Notebook: a nanobody against a bacterial DUF1877 family protein

The target is a DUF1877 family protein from bacteria, and the chain used here may be only one domain of it: MGIYCLFRPTKEEEAEKIRQNPDLTASLFYISPEIVRDDVYSIEKAWDNLHLLLTGEYTGIYCDNPGETPLEKAIMGGEEIGEALDYGPPRWLTPSEVVEILNVLSEISEKDLAKRVNDAFLAMTDLSYRNEKDVISYLTWAFTTMRDYYKLAADNAQGMLIMLS
The binder is a nanobody of 122 residues, and its starting sequence is: QVQLVESGGGLVQAGGSLRLSCAASGRISRYFPMGWFRQAPGKERDIVAAIKIISGSAYYADSVKGRFTISRDNAKNTVYLQMNSLKPEDTAVYYCNAGRNPFLGESPSSSWGQGTQVTVSS

A model of the two together, with the target as the first chain:
């Protein structure tokens, strides 16, 4: 069972509620222990390989220095908020940070991503035995899906909660 | 959990058409990618088409581009695959899947249907 990365477009006032009442944190992501809310989105297990592809940095689940650039923030950035769940607390990106990240993600073409998937990259991942074309398709789908999540949040003037699950 | 039921398969002459349906029930994230896959005898299960729920962007395997069309009816939680100009090499069991990434076969086992047979005779 792998670790999933969840994204929740979230208004600032809702994020403030879990800052003030951390025990509400799980209710923003789950209806029940096994059922994710309809307003929570996932890139599933792709998060660590996609982060490595975008930034060149492998972080694992305990990232104590997420970096300052929009690409470094897109998966592993944000202020820790609420209470820790199985793999740490959610992280919060403000609406302005969401827009900044979306702008940078929108500058990256699928062709640019494909060029980054080379033998050196594959050797640093759990995908090294996979066909390169399939890895490109997998990570490109995850990238464009995550970009859609940022666009949804930006279009609604929302921030983003990010959580490993 | 998600329950998926494929329908619409059958035997058809080359050049003919079929429309597959995948009805989903239970809890579905409205933003789950929906995809169609096929498995011919002795072959691995391959992606045929997928559609993103938020953007509506569709992916098609090169072998079906221009002949197949994926669509979604959100009110019915149903995804369709319109298959035109069918060829004998399209013969396979067709599966739908509600996993969020249609590549590399990483979808949870609960996101697969039982499949529907499509047979295209020459």

Nothing in this notebook has been made or tested at the bench; structures and binding effects alike are computed predictions. Both chains are numbered sequentially from their first residue, not by an antibody scheme. Each variant is built on the working design, which changes only when a variant is predicted to bind better.

The site on the target is largely one helical face, with Ser137, Tyr138, Trp141, Thr144, Thr145, Asp148, Tyr149 and Leu152. Beside it lie a strand with Tyr41, Ser42 and Glu44, and loops that include Asp38 and Arg130. It is rich in aromatic rings, with acidic groups among them. In the starting model, binder residues Ala50, Lys52, Asn101, Pro102 and Phe103 gather around target Trp141, while binder Ile54 sits against target Tyr41 and Tyr149.

The first variant is Arg100Tyr + Leu104Asp + Ser109Tyr, all in CDR3. Arg100 lies against target Glu44 and its backbone hydrogen-bonds to Trp141; Leu104 rests on Asp134 and Tyr138; Ser109 has no lasting contact. Probably, this combination leaves the binder binding the target far less tightly. The model finds no placement it trusts, so there are no new contacts to read. Ser109Tyr puts a large ring where a small side chain was, which may crowd the loop, but the three mutations cannot be separated.

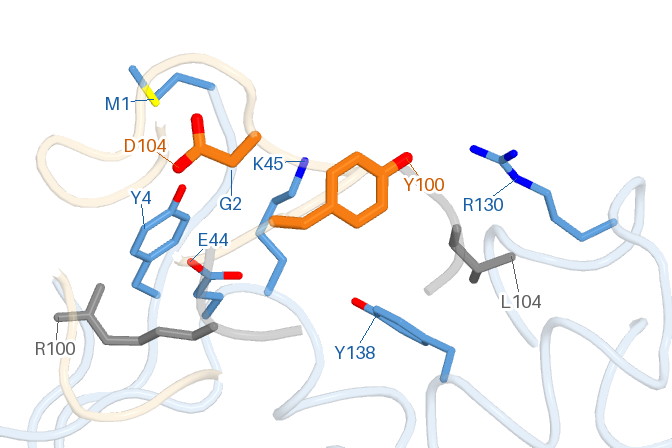
Close-up of Arg100Tyr and Leu104Asp laid onto the earlier design's pose, old side chains gray, new ones orange and target residues blue, including Glu44, Arg130 and Tyr138. In every panel, a dashed line is a polar contact in that particular model; a bond that most other predictions lack is treated as absent in the text.

Next comes Phe32Gln + Lys52Pro + Arg100Tyr. Phe32, in CDR1, has no steady contact. Lys52, in CDR2, lies along target Trp141 and hydrogen-bonds to Thr144, and Arg100 is as before. Versus the working design, this variant is predicted to bind far worse, again without a reliable pose. Proline cannot replace the hydrogen bond of the lysine side chain, a plausible part of the loss, though not one this trio can isolate.

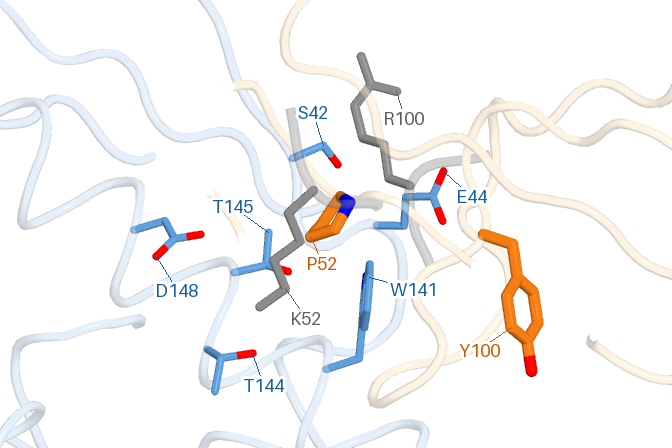
Close-up of Lys52Pro and Arg100Tyr laid onto the earlier design's pose, with target residues Ser42, Glu44, Trp141, Thr144, Thr145 and Asp148.

The next variant is Phe32Gln + Arg100Gln + Leu104Asp, at positions already described. Entry Phe32Gln + Arg100Gln + Leu104Asp, predicted effect: favorable for binding. All three mutations are carried into the working design. The Gln100 side chain now hydrogen-bonds to the backbone of target Ser42 and to Tyr149, and the residue keeps its backbone bond to Trp141. Lys52 adds a bond to Thr145, and the Phe103 backbone gains one to Arg130. Asp104 still rests on Tyr138 but sits near Glu44, a like charge, while Gln32 touches nothing steadily. An uncharged, polar glutamine seems to suit these polar neighbors, although the gain belongs to the set.

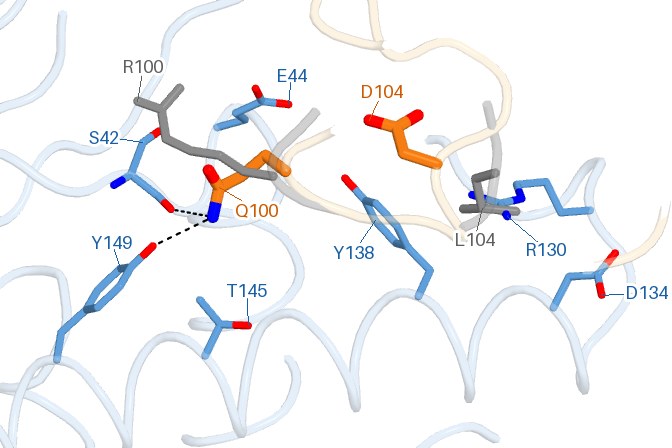
Close-up of Arg100Gln and Leu104Asp, with target residues Ser42, Glu44, Arg130, Asp134, Tyr138, Thr145 and Tyr149.

Lys52Pro is now made alone. In the working design Lys52 lies along target Trp141 and bonds to Thr144 and Thr145. Probably, the mutation leaves the binder binding far less tightly, and the modelled pose is lost. With nothing else changed, the loss belongs to this position; proline has neither the length nor the amine of lysine.

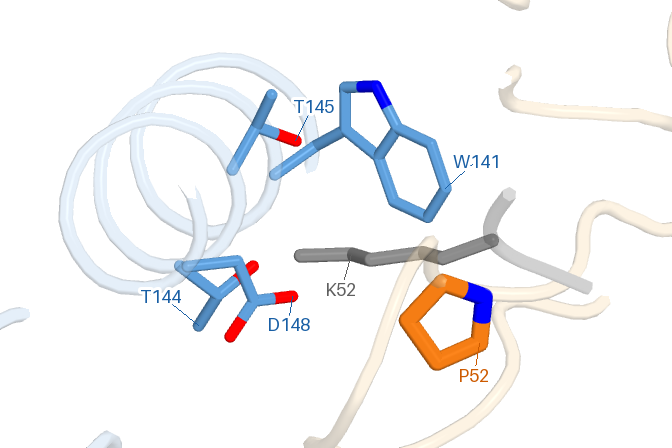
Close-up of Lys52Pro, with target residues Trp141, Thr144, Thr145 and Asp148.

The following variant is Ile54Glu + Asp104Thr + Glu106Ser. Ile54 sits between target Tyr41 and Tyr149, Asp104 rests on Tyr138 near Glu44, and Glu106 only grazes Lys45 and Tyr129. Versus the working design, the variant is predicted to bind far worse. The binder shifts on the target: Glu54 and Ser106 have no steady contact and Thr104 has only faint ones. Lys52 gains a salt bridge with Asp148, but Ser55 loses its hydrogen bond there and Gln100 lets go of Ser42. A charged glutamate is probably a poor substitute for isoleucine between two aromatic rings, though the other mutations may contribute.

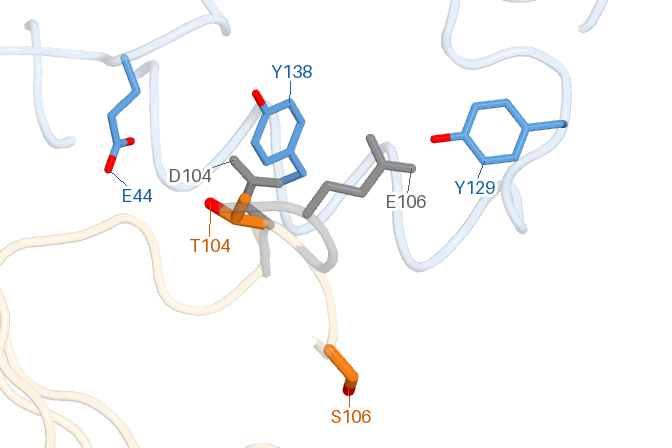
Close-up of Asp104Thr and Glu106Ser, with target residues Glu44, Tyr129 and Tyr138.

Ser107Asp is a single mutation in CDR3, where Ser107 hydrogen-bonds to target Glu44. Entry Ser107Asp, predicted effect: unfavorable for binding, plainly but not drastically. Asp107 now faces Glu44 with the same negative charge, and Gln100 loses its bond to the Ser42 backbone, while Lys52 gains contact with Thr144. Repulsion between the two acids is the likely reason.

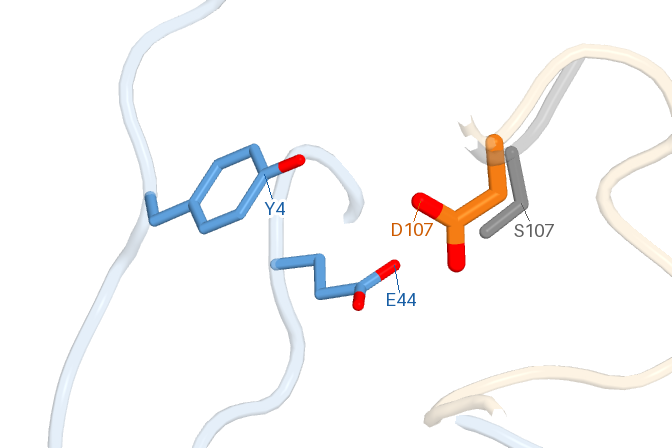
Close-up of Ser107Asp, with target residues Tyr4 and Glu44.

Pro102Val + Phe103Asp + Ser107Ile changes three neighbors in CDR3. Pro102 lies on target Trp141; Phe103 covers Ser137, Tyr138 and Trp141; Ser107 bonds to Glu44. Probably, the variant binds the target far less tightly, with no dependable pose. Phe103Asp trades a greasy ring for a charge beside two aromatic residues, a likely contributor among the three.

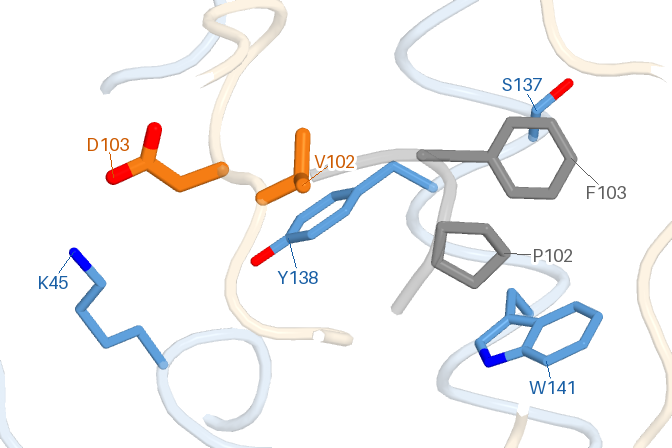
Close-up of Pro102Val and Phe103Asp laid onto the earlier design's pose, with target residues Lys45, Ser137, Tyr138 and Trp141.

Tyr31Pro is a single mutation in CDR1, where Tyr31 lies against target Asp38. Versus the working design, it is predicted to bind better, and it is carried forward. Pro31 itself has no steady contact. Elsewhere, Lys52 gains a hydrogen bond to the backbone of Trp141 and contact with Thr144. The improvement may come through a stiffer CDR1, but the contacts do not settle the matter.

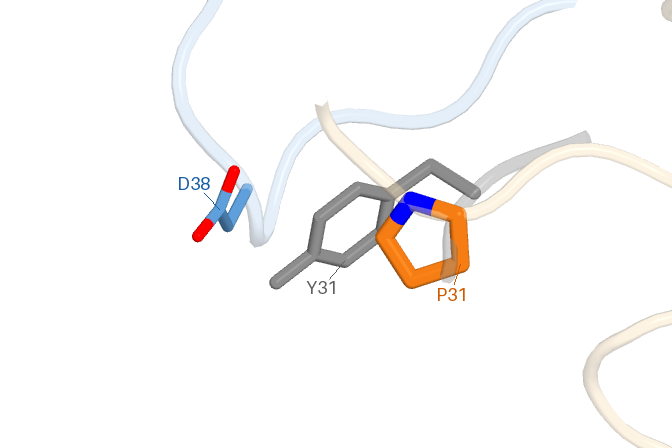
Close-up of Tyr31Pro, with target residue Asp38.

Ser55Gly + Gln100Tyr + Ser109Tyr follows. Ser55 hydrogen-bonds to target Asp148, Gln100 holds Ser42, Trp141 and Tyr149, and Ser109 now bonds to Glu44. Entry Ser55Gly + Gln100Tyr + Ser109Tyr, predicted effect: strongly unfavorable for binding, with no settled pose. Glycine has no side chain to hold Asp148, and two large rings enter CDR3; any of these could matter.

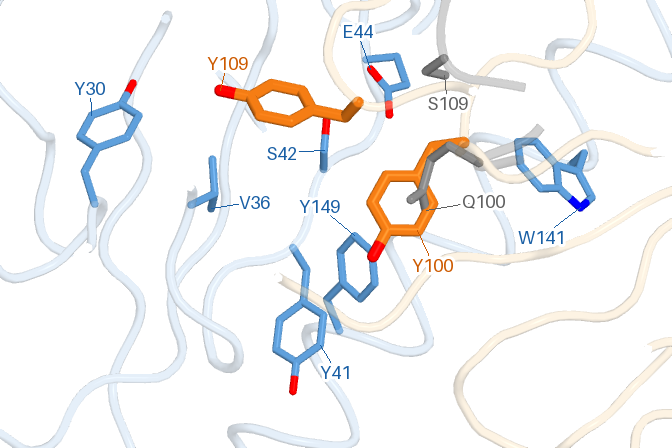
Close-up of Gln100Tyr and Ser109Tyr, with target residues Tyr30, Val36, Tyr41, Ser42, Glu44, Trp141 and Tyr149.

In Lys52Asn + Gln100Arg + Ser109Tyr, Lys52 starts with its bonds to target Trp141, Thr144 and Thr145, and Gln100 and Ser109 are as just described. Probably, the variant binds far less tightly, and the model cannot place it with confidence. Asparagine is shorter than lysine and uncharged, so it may not reach the same partners, but the blame is shared.

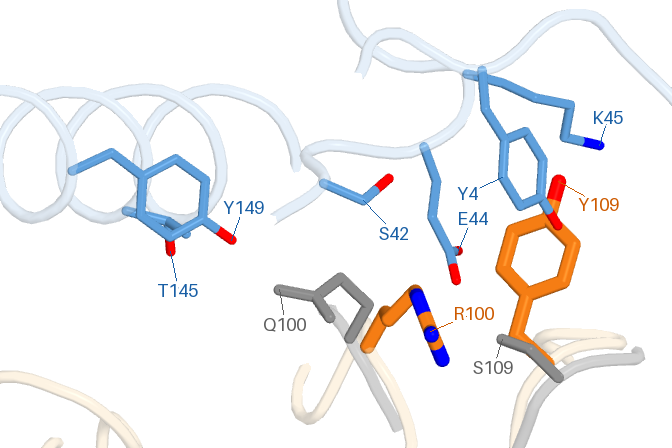
Close-up of Gln100Arg and Ser109Tyr laid onto the earlier design's pose, with target residues Tyr4, Ser42, Glu44, Lys45, Thr145 and Tyr149.

Lys52Pro is repeated alone, now with Pro31 present and the fuller set of Lys52 contacts in place. Versus the working design, it is predicted to bind far worse, and no trustworthy pose remains. The same inference holds: proline cannot supply lysine's hydrogen bonds.

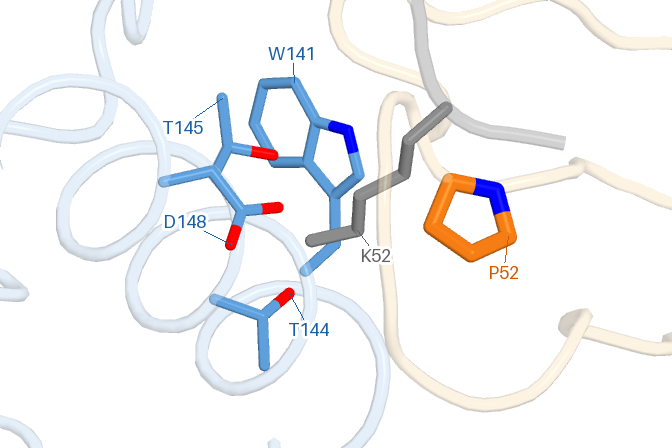
Close-up of Lys52Pro, with target residues Trp141, Thr144, Thr145 and Asp148.

Pro102Leu is also made alone; Pro102 lies on target Trp141. Entry Pro102Leu, predicted effect: strongly unfavorable for binding, the pose being lost. Leucine is greasy too, so hydrophobic character alone is evidently not enough; proline's compact, rigid shape may be what fits.

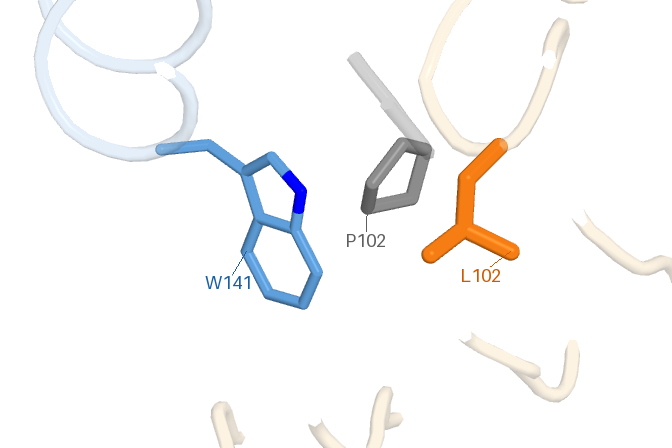
Close-up of Pro102Leu laid onto the earlier design's pose, with target residue Trp141.

Ser55Gln + Asn101Val + Ser109Met replaces three polar contacts: Ser55 with target Asp148, the Asn101 side chain with the backbone of Tyr138, and Ser109 with Glu44. Probably, the binder holds the target far less tightly, with no convincing pose. Valine's side chain cannot hydrogen-bond as asparagine's does, one likely cost among several.

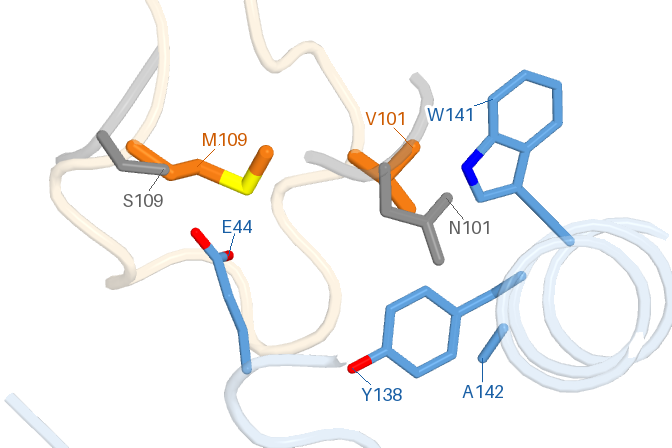
Close-up of Asn101Val and Ser109Met laid onto the earlier design's pose, with target residues Glu44, Tyr138, Trp141 and Ala142.

Pro33Met + Lys52Leu + Phe103Thr touches all three CDRs. Pro33 and Phe103 both lie against target Trp141, and Lys52 bonds beside it. Versus the working design, the variant is predicted to bind far worse, and its placement is unresolved. Leucine cannot make lysine's hydrogen bonds and threonine lacks phenylalanine's ring, though their shares are unknown.

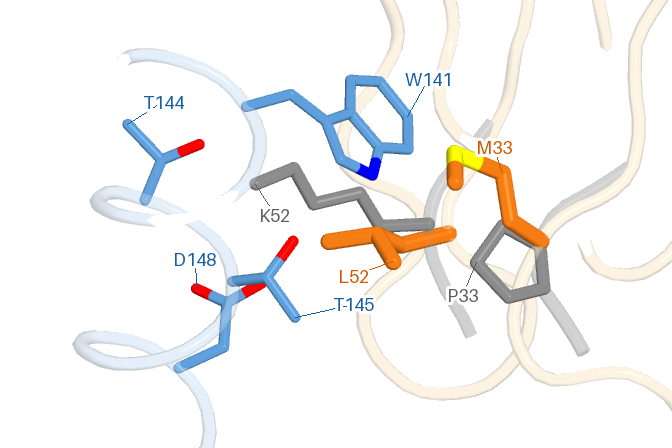
Close-up of Pro33Met and Lys52Leu laid onto the earlier design's pose, with target residues Trp141, Thr144, Thr145 and Asp148.

Ile51Val + Ile54Ala + Ser107Asn follows. Ile54 fills a space among target Tyr41, Tyr149 and Leu152; Ile51 and Ser107 make only faint contact with Trp141 and Glu44. Entry Ile51Val + Ile54Ala + Ser107Asn, predicted effect: strongly unfavorable for binding, with no firm pose. Alanine is smaller and probably leaves that space underfilled.

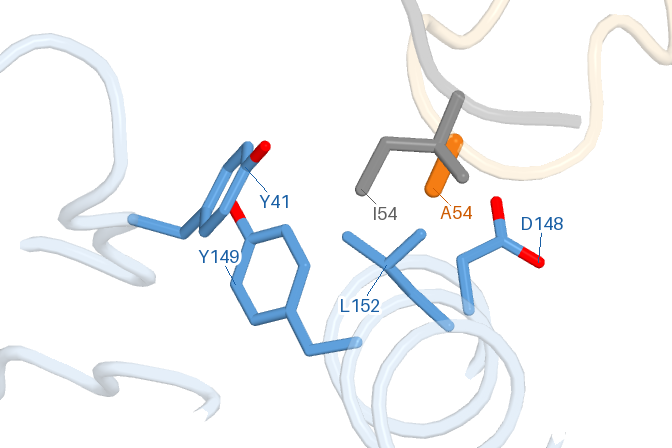
Close-up of Ile54Ala laid onto the earlier design's pose, with target residues Tyr41, Asp148, Tyr149 and Leu152.

Ile51Val + Ile54Asn + Asp104Glu revisits the same patch, with Asp104 still on target Tyr138 near Glu44. Probably, this variant also binds far less tightly, and no reliable pose emerges. Polar asparagine is a doubtful match for the greasy surroundings of Ile54, but Ile51Val and Asp104Glu cannot be excluded.

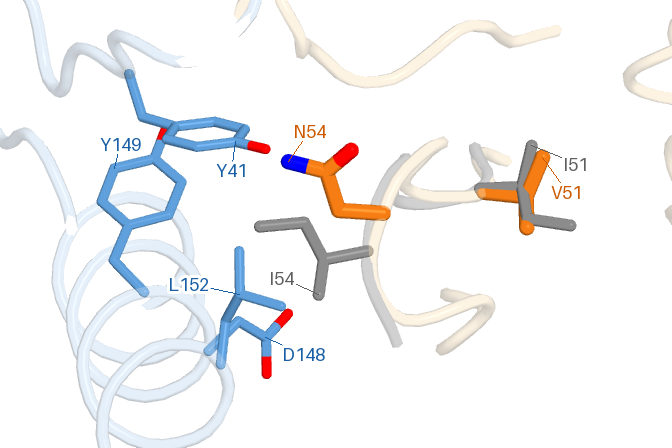
Close-up of Ile51Val and Ile54Asn laid onto the earlier design's pose, with target residues Tyr41, Asp148, Tyr149 and Leu152.

Ala50Pro is a single mutation in CDR2, where Ala50 lies against target Trp141. Versus the working design, it is predicted to bind far worse, without a stable placement. Proline is larger and restricts the backbone, either of which may spoil this close contact.

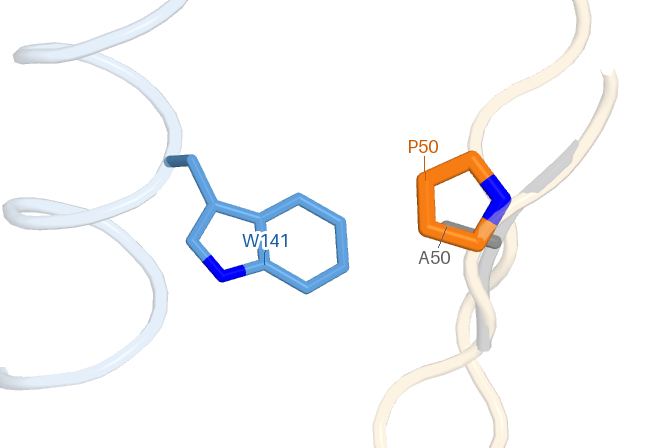
Close-up of Ala50Pro laid onto the earlier design's pose, with target residue Trp141.

Gln100Asn + Phe103Gly + Asp104Leu changes a run of CDR3 contacts: Gln100 with target Ser42, Trp141 and Tyr149, Phe103 with Ser137, Tyr138 and Trp141, and Asp104 with Tyr138. Entry Gln100Asn + Phe103Gly + Asp104Leu, predicted effect: strongly unfavorable for binding, and the pose is not recovered. Glycine removes the Phe103 ring entirely, a probable cost, even though Asp104Leu removes a like charge near Glu44.

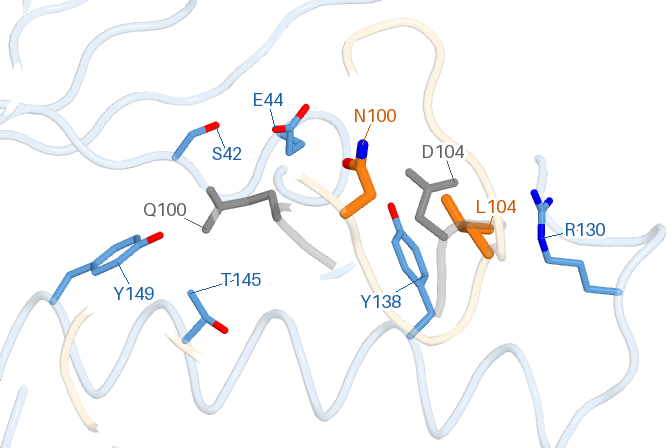
Close-up of Gln100Asn and Asp104Leu, with target residues Ser42, Glu44, Arg130, Tyr138, Thr145 and Tyr149.

The overall best is therefore the working design carrying Tyr31Pro, Phe32Gln, Arg100Gln and Leu104Asp. It is predicted to bind far better than the starting design, with a confidently modelled interface. Its sequence is: QVQLVESGGGLVQAGGSLRLSCAASGRISRPQPMGWFRQAPGKERDIVAAIKIISGSAYYADSVKGRFTISRDNAKNTVYLQMNSLKPEDTAVYYCNAGQNPFDGESPSSSWGQGTQVTVSS

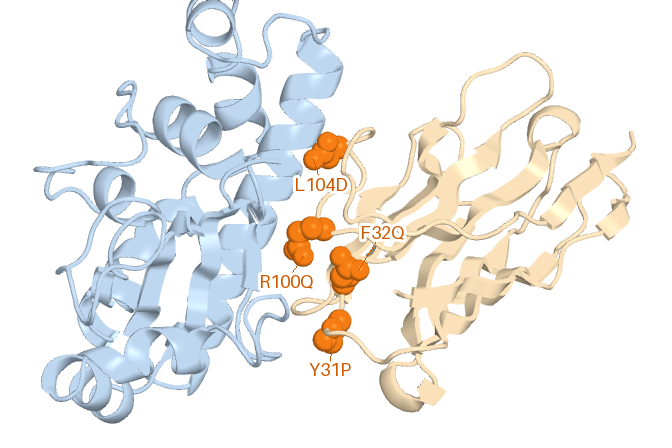
The whole final complex, target pale blue and binder pale orange, with the side chains that differ from the start shown as orange spheres.

What the predictions favor is a binder built closely around target Trp141. Position 52 wants lysine, long and able to hydrogen-bond; proline there fails even alone. Position 50 wants a small alanine and position 102 a proline, since Ala50Pro and Pro102Leu each fail alone. Position 103 appears to want an aromatic ring, and position 54 a greasy side chain of isoleucine's size between Tyr41 and Tyr149, but their replacements were tried only in combinations. The same doubt covers glutamine at 100, asparagine at 101 and small, polar serines at 55 and 109. Near target Glu44, added negative charge is best avoided: Ser107Asp alone weakens predicted binding, although Asp104 is tolerated in the best design. Proline at 31 helps by itself, for reasons the contacts leave open.